Engineer: The target is a cyclic nucleotide-binding domain protein from Lautropia: MSQEQNIAFLRRVPLFSGLTEQQIERLAAGSVRRNFPRGRVIVTEGEPSQSLYILLSGRAKVQRSDTEGKEVILAVIGPGECFGEMSLIDDSPRSASVITIDTSDFMAINKESFKSMMLSSPEMSLRIMAGLVRRLREADKKIETLALLDVYGRVARVLLDMSEKVGEERMIRSRLPRQEIAKMIGASREMVSRVMKGLETEGYIVPLPEGKVLLREKLSSYLA

The starting design is a 63-residue minibinder: SIVDELESEEGLSELTREAIAELKKYADAFKKSKDDGGESGAERLLEMLASFIRKFRKYFPYN

This is the structural model for those sequences.
């Protein structure tokens, strides 16, 4: 691929969007295009990091061994995505292996060129750092969501266990404070409150006077 | 600013708040580096990023 084609591609990579034309040209001069058949290991977990890779076409999987030696796929990467930048910056070994799923083209940027570019454009470091913080926030949101969904199932079970059948519906006739539900399932009162409100809003439960609660039949779907 | 946007959200873990605090330190140092100029400032900023990565990398599935 020509130098002009490499420059045009690098200009479109978000990580490099703040670079001047001269800086892009320098980066392109320090880059190499590589083509790999499917099933090829591009980088191996535990080996020293010498290059950043950007996927131009094709797909690759990111994997590592778990504590039992089983291989676990952590991600599938596609065109425009890059990997290996953290290892280059902190001089750590590769944290995972990257293996092509199909025939793929990559652009490799060597460690020296990448670090030199960061020194000449400290804004790149800011962009990298901000992006990493953003990924932590997204992980927080996922963890919060999964914890909340788990509490839904536990609350549904307690409500159904404490209820009695009245006709075709189920009802809790005794007052059951949210704090008591929290103790029963080992969750915070605040989380139980959020779940109870969610169940109300979605029509799974109907609060009645004196702390009684009508349970709709669909509530048991949280147990499946 | 990006730091202000990140700090304004509620429900963040203590880990994420620590990471935002480090980003804020970096942003301040970046601002000062632009005023001072020079290659030694850029080297210090790169080391700050490397230090941040070493502190937080175990919380990312891959690098």
């Amino acid at each position: 691929m020509s130098q002009e084609q490499n420059i045009a591609f690098l200009r479109r990579v978000p990580l490099f969007s703040g670079l001047t034309e001269q800086q892009i040209e320098r980066l392109a001069a320090g880059s190499v295009r590589r083509n790999f058949p499917r099933g090829r290991v591009i980088v191996t977990e535990g080996e020293p990091s010498q290059s950043l890779y950007i996927l131009l076409s094709g797909r690759a999987k990111v994997q590592r061994s778990d504590t039992e030696g089983k291989e676990v796929i952590l991600a599938v990467i596609g065109p425009g995505e890059c990997f290996g930048e953290m290892s280059l910056i902190d001089d750590s070994p590769r944290s995972a292996s990257v293996i092509t799923i199909d025939t793929s083209d990559f652009m490799a940027i060597n460690k020296e060129s990448f670090k030199s570019m960061m020194l000449s454009s400290p804004e790149m470091s800011l962009r990298i750092m901000a992006g990493l913080v953003r990924r932590l926030r997204e992980a927080d949101k996922k963890i919060e969501t999964l914890a909340l969904l788990d509490v839904y199932g536990r609350v549904a079970r307690v409500l159904l266990d404490m209820s009695e059948k009245v006709g075709e519906e189920r009802m809790i006739r005794s007052r059951l404070p949210r704090q008591e539900i929290a103790k029963m399932i080992g969750a915070s009162r605040e989380m139980v409150s959020r779940v109870m409100k969610g169940l109300e809003t979605e029509g799974y439960i109907v609060p009645l006077p004196e702390g009684k609660v009508l349970l709709r039949e669909k509530l048991s779907s949280y147990l499946a | 600013s990006i730091v202000d946007e990140l700090e304004s959200e509620e429900g963040l873990s203590e880990l994420t708040r620590e990471a935002i605090a480090e980003l804020k330190k970096y942003a301040d140092a970046f601002k000062k580096s632009k005023d001072d100029g020079g290659e030694s400032g850029a080297e210090r900023l790169l080391e700050m990023l490397a230090s941040f990565i070493r502190k937080f990398r175990k919380y990312f599935p891959y690098n």

How does it sit?

Analyst: Every structure and effect on binding here comes from computation, not experiment. The binder's second and third helices cover a largely hydrophobic target surface that includes Leu126, Met129, Leu132 and Val133. At one edge, binder Glu9 forms salt bridges with target Arg137 and Lys141, while binder Ser13 and Thr16 hydrogen-bond to target Asp140. Elsewhere, binder Arg57 pairs with target Asp90, and the binder's tail reaches target Gly84 and Ser95.

Engineer: The first step combines Glu9Gln and Pro61Ser. Would that make the binder better?

Analyst: Probably not; predicted binding looks unchanged. Neutral Gln9 gives up the salt bridges to target Arg137 and Lys141, and Ser61, like the proline, only grazes target Leu74. Those bridges may be worth little, as is common near solvent, though the substitutions could offset each other. The starting sequence remains the working design.

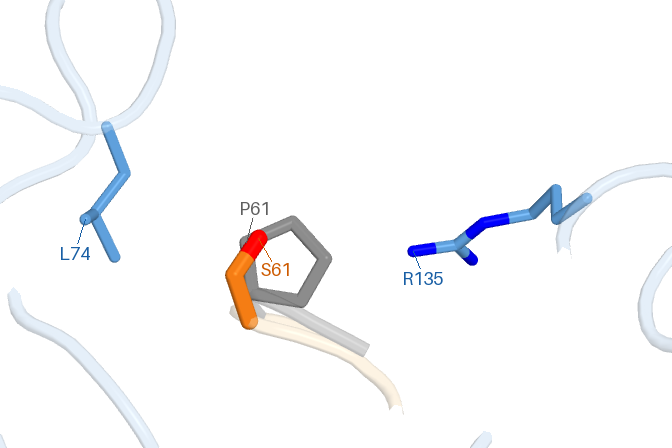
Pro61Ser near target Leu74 and Arg135, with the old side chain gray, the new one orange and target residues blue. These views use one predicted model apiece and draw its polar contacts as dashes; the text counts only contacts that most of the models share.

Engineer: True or false: the Leu12Ile variant binds less tightly than the working design.

Analyst: False; predicted binding is roughly equal. In its loop, binder Leu12 brushes target Arg137 and Asp140, and isoleucine brushes only Asp140. Reshaping such a peripheral side chain seems to matter little, and leucine stays.

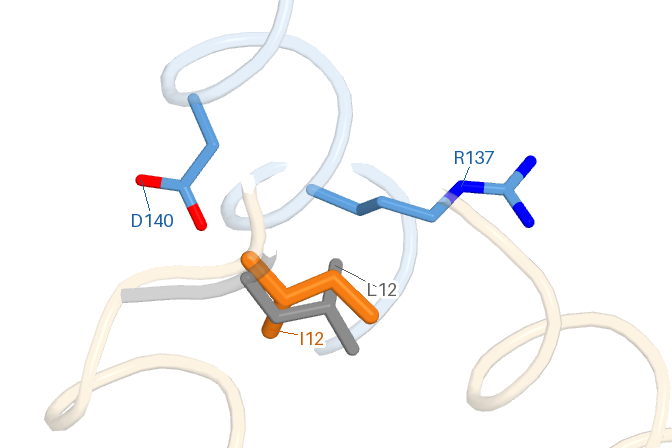
Leu12Ile beside target Arg137 and Asp140.

Engineer: Compare Glu22Val with the working design. Which binds more tightly?

Analyst: Neither; they look equivalent in the predictions. Glutamate and valine at this second-helix position both just skim target Met129, so the extra hydrophobicity apparently finds little to bury against. Glu22 stays.

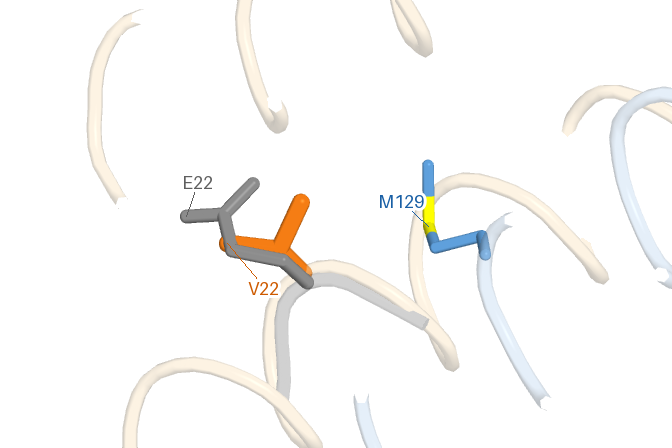
Glu22Val next to target Met129.

Engineer: How would you characterise the impact of Phe56Asp on the bound state?

Analyst: It is predicted to be destabilised. Phe56, in the binder's third helix, lightly touches target Leu136. Aspartate makes no lasting contact, and binder Phe52 loses target Val133. Despite new hydrogen bonds around the tail, a charge probably suits these hydrophobic surroundings poorly, so phenylalanine is retained.

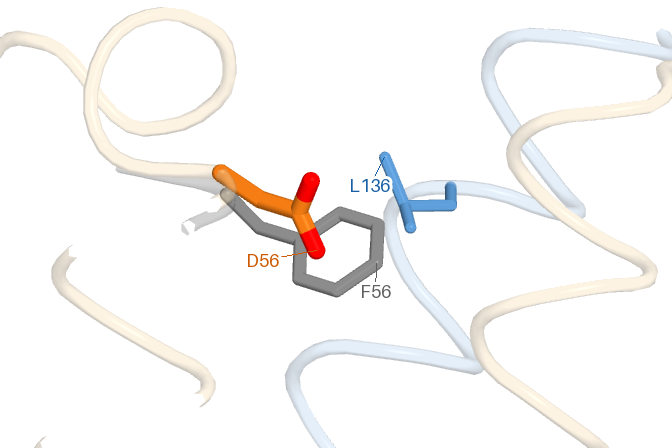
Phe56Asp near target Leu136.

Engineer: Describe the change in predicted affinity from Asn63Asp.

Analyst: Predicted affinity rises. The binder's last residue, as asparagine, hydrogen-bonds to target Ser87 and Ser95 and to the Gly84 backbone. Aspartate rests against Gly84 and Met86, keeps its backbone bond to Ser95, and engages both the side chain and the backbone of Ser87. A carboxylate is a strong acceptor for hydroxyl and backbone NH groups, which may explain the gain. Asp63 joins the working design.

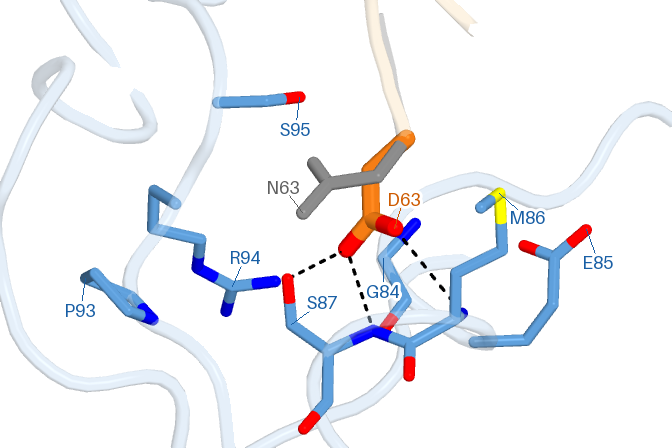
Asn63Asp among target Gly84, Met86, Ser87 and Ser95.

Engineer: Is the Ser13Leu variant a stronger or weaker binder than that design?

Analyst: Much weaker, by prediction. Binder Ser13 hydrogen-bonds to target Asp140 through both backbone and side chain. Leucine keeps the backbone bond and leans on Asp140 and Ile143, but has no hydroxyl to offer the carboxylate. That is a plausible cause, and binder Thr16, Leu23 and Phe30 also lose packing contacts. Serine stays.

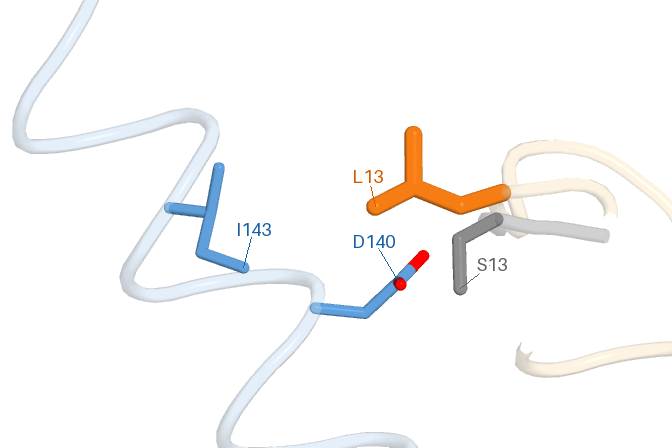
Ser13Leu against target Asp140 and Ile143.

Engineer: Would Ser8Asp together with Ala27Ile improve the binder?

Analyst: Probably, yes; predicted binding improves. Binder loop position 8 has no persistent target contact either way, and second-helix position 27 only grazes target Leu126 as alanine or isoleucine. Elsewhere, binder Ile2 gains contact with target Ala130, and the backbone of binder Glu5 bonds to target Arg137. The effect may be indirect, and neither substitution can be credited alone. Both enter the working design.

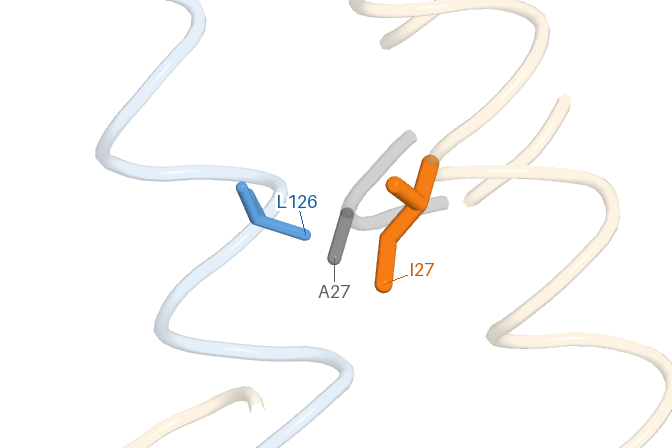
Ala27Ile beside target Leu126.

Engineer: True or false: adding Ala42Met and Tyr59Leu loosens binding.

Analyst: True, the variant is predicted to bind less tightly. Both positions are in the binder's third helix. Met42 adds target Pro122 to alanine's contact with Leu119, and Leu59 sits more firmly on target Leu136 than tyrosine does. But the binder shifts, losing the Ile2 contact with target Ala130 and the Glu5 and Glu9 links to target Arg137. The local gains may come at the expense of the overall fit, and the pair is dropped.

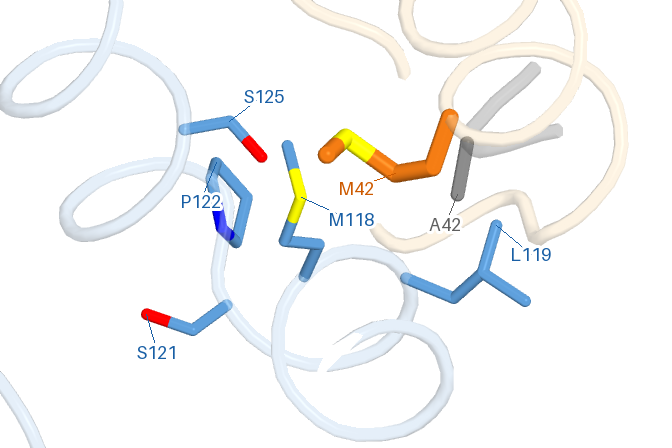
Ala42Met near target Met118, Leu119 and Pro122.

Engineer: Which binds more tightly, the Met48Lys variant or the working design?

Analyst: The working design, according to the predictions. Methionine and lysine at this third-helix position both have only glancing contact with target Met129. The distant backbone bond from binder Asp63 to target Arg135 disappears, but the local contacts don't explain the decline. Met48 stays.

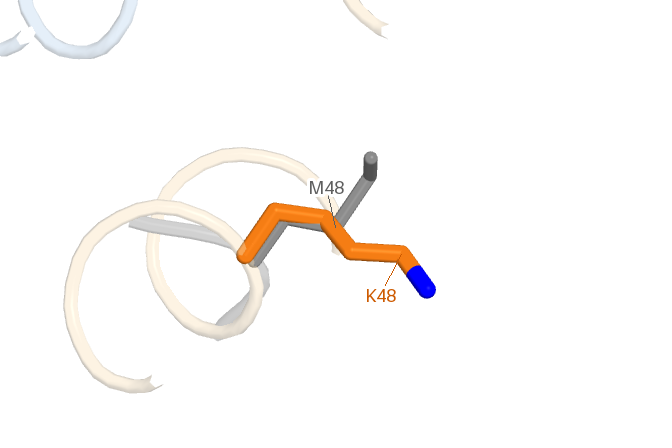
Met48Lys, with no target residue near enough to be drawn.

Engineer: What does Ser13Leu do to the bound state now that Asp8 and Ile27 are present?

Analyst: The modelled bound state is destabilised, though less sharply than before. Leucine lies against target Asp140 and Glu144, and this time the backbone bond to Asp140 goes along with the side-chain bond. Binder Glu5 and Leu12 also let go of target Arg137. Hydrocarbon again seems a poor partner for this acidic patch, so serine remains.

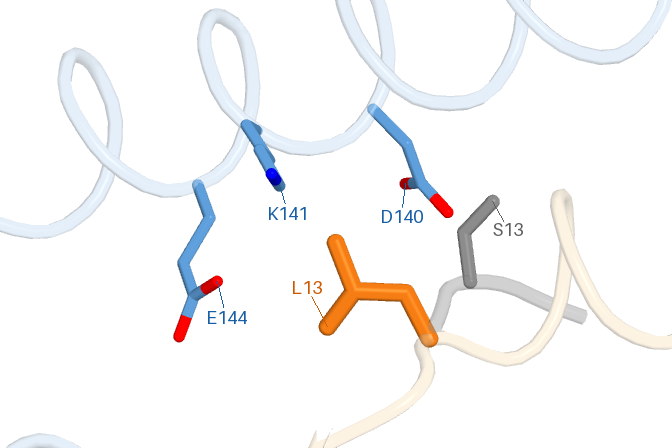
Ser13Leu near target Asp140, Lys141 and Glu144.

Engineer: How does predicted affinity respond to Leu12Lys with Tyr59Leu?

Analyst: Predicted affinity falls. Binder Leu12 by now rests on target Arg137, whereas lysine merely brushes Asp140 and Glu144, forming no salt bridge. Leu59 again settles onto target Leu136, while binder Ile2 and Leu23 lose target Ala130. Both weakened variants with Leu59 carry another substitution, so its own effect is unresolved. Neither change is kept.

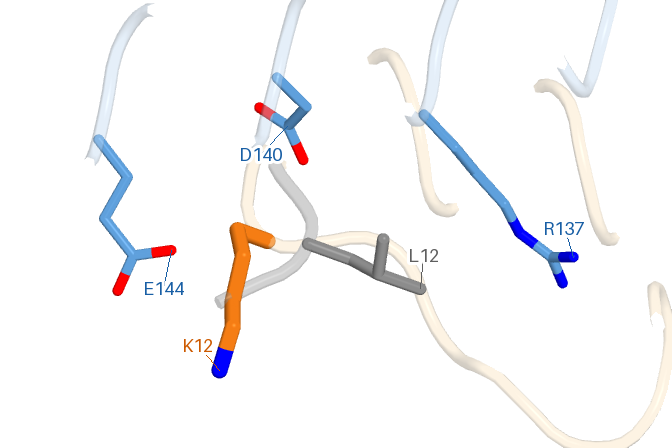
Leu12Lys near target Arg137, Asp140 and Glu144.

Engineer: Is Ser13Ala stronger or weaker than the working design?

Analyst: Weaker, in the predictions. Alanine is essentially serine without the hydroxyl, and it loses the hydrogen bonds to target Asp140, leaving only a faint contact. Because a small residue also does worse, leucine's bulk is unlikely to be the whole problem; the hydroxyl itself appears to matter. Ser13 is retained.

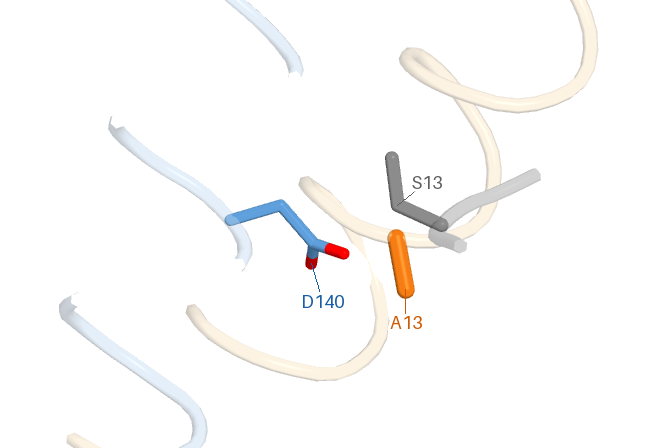
Ser13Ala next to target Asp140.

Engineer: Would Ile2Val combined with Ser13Leu make a better binder?

Analyst: Probably not; predicted binding looks worse. Ile2, in the binder's first helix, lies against target Leu126 and Ala130, while the shorter valine just reaches Ala130 and Arg134. Leu13 again trades hydrogen bonds to target Asp140 for simple contact. Ser13Leu alone already lowers predicted affinity, so valine's share is unclear. Both are set aside.

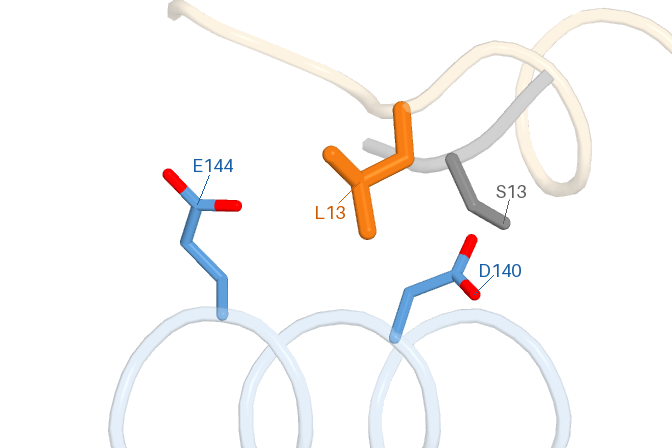
Ser13Leu beside target Asp140 and Glu144.

Engineer: True or false: Ala42Ile binds less tightly than the working design.

Analyst: True, as modelled. Like methionine, isoleucine touches target Pro122 as well as Leu119. However, neighbouring binder Glu43 loses Leu119, and farther away binder Glu5 and Thr16 lose contacts with target Arg137 and Leu136. With both larger residues appearing in poorer variants, I infer that a small side chain lets this helix seat better. Ala42 stays.

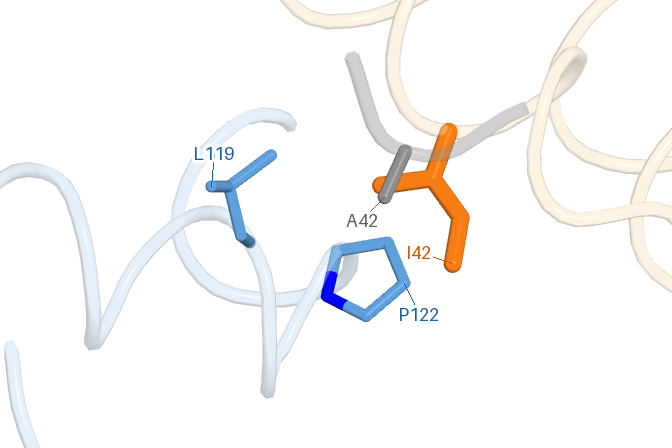
Ala42Ile against target Leu119 and Pro122.

Engineer: Between Phe52Met and the working design, which binds more tightly?

Analyst: The working design, by a wide predicted margin. From the binder's third helix, Phe52 spans target Met129 and Leu132. Methionine holds only Met129, and adjacent binder Ile53 loses Leu132 too. A broad, rigid ring probably fills this hydrophobic centre in a way a flexible chain cannot, and phenylalanine is kept.

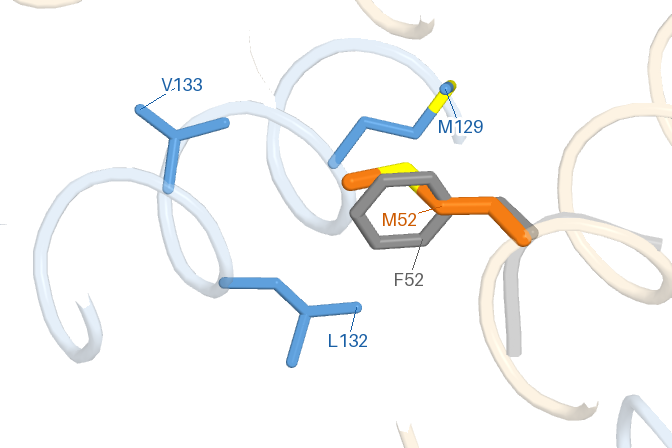
Phe52Met among target Met129, Leu132 and Val133.

Engineer: How would you characterise the impact of Ser13His on the bound state?

Analyst: The predictions show it destabilised. Histidine contacts target Asp140 and Glu144 and hydrogen-bonds to Glu144, but serine's bonds to Asp140 are gone, as is binder Glu5's bond to target Arg137. Polarity alone seems insufficient: serine's short reach probably places its donor where Asp140 needs it. The working design is unchanged.

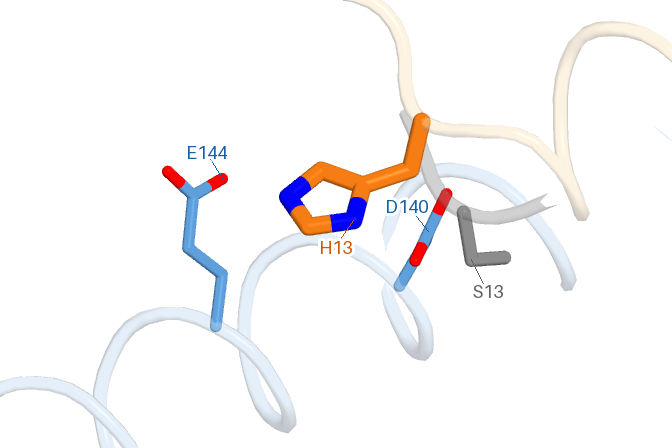
Ser13His beside target Asp140 and Glu144.

Engineer: Describe the change in predicted affinity from Ser13Leu with Ser40Ala.

Analyst: Predicted affinity drops. Position 40, in the binder's third helix, stays clear of the target as either residue. Leu13 once more touches target Asp140 without hydrogen-bonding to it, and a new backbone bond from binder Thr16 to Asp140 evidently doesn't compensate. The result resembles Ser13Leu alone, and both serines stay.

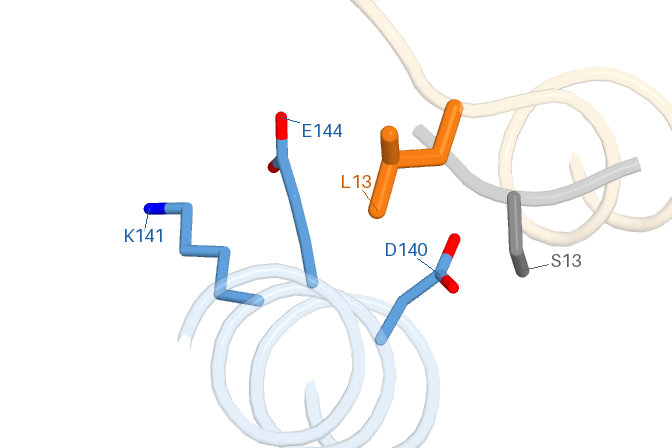
Ser13Leu near target Asp140, Lys141 and Glu144.

Engineer: Is the Phe60Lys variant a stronger or weaker binder?

Analyst: It is expected to be weaker. Phe60, just beyond the binder's third helix, nestles among target Met86, Leu132, Arg135 and Leu136. Lysine keeps only Met86 of these and forms a salt bridge with target Glu85, while binder Ile53 loses Leu132. The ion pair apparently cannot repay the lost hydrophobic burial, so Phe60 remains.

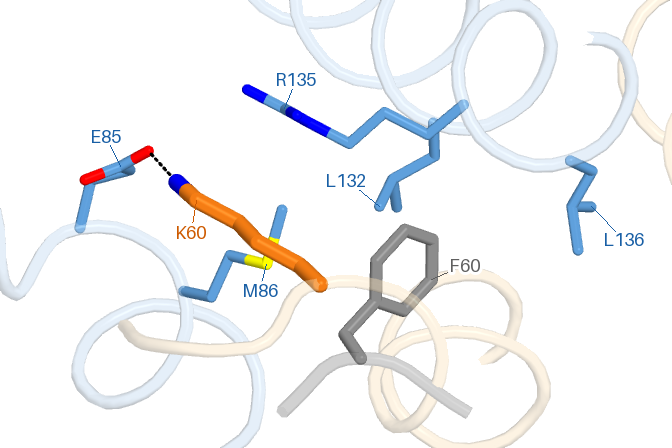
Phe60Lys among target Glu85, Met86, Leu132, Arg135 and Leu136.

Engineer: Which design comes out best overall?

Analyst: The one carrying Ser8Asp, Ala27Ile and Asn63Asp. Its predicted binding is far better than the starting design's, and its interface is modelled with confidence. The sequence is: SIVDELEDEEGLSELTREAIAELKKYIDAFKKSKDDGGESGAERLLEMLASFIRKFRKYFPYD

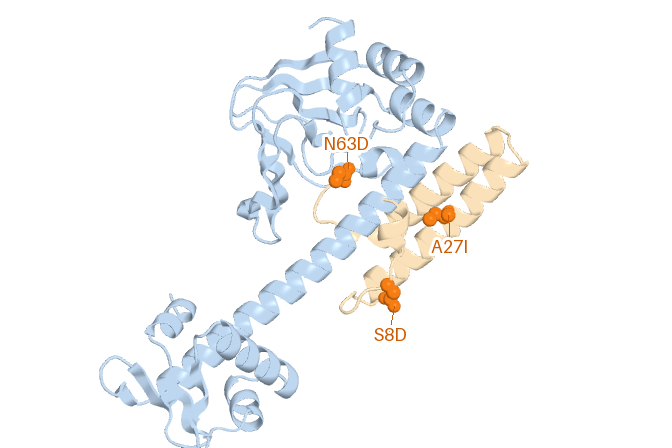
The final complex, with the target pale blue, the binder pale orange and side chains that differ from the start as orange spheres.

Engineer: So what does this target want from a binder?

Analyst: The predictions favor a hydrophobic centre with precisely placed polar groups around it. Binder Phe52 and Phe60 supply aromatic rings against target Met129, Leu132, Met86 and Leu136, with Phe56 alongside. Binder Leu23, Tyr26, Phe30, Leu46, Leu49 and Ile53 complete that surface, and Arg57 pairs with target Asp90, though no step tests those positions.

At the edges, the predictions favor serine at binder position 13 to hydrogen-bond with target Asp140, aspartate at 63 to accept bonds around target Ser87, and a small residue at 42 against target Leu119. Asp8 and Ile27 are supported only as a pair.

They argue against replacing Ser13, giving up the ring at 52, enlarging Ala42, or putting aspartate at 56 or lysine at 48 or 60. A new contact or salt bridge is not enough when it costs the packing and hydrogen bonds already in place.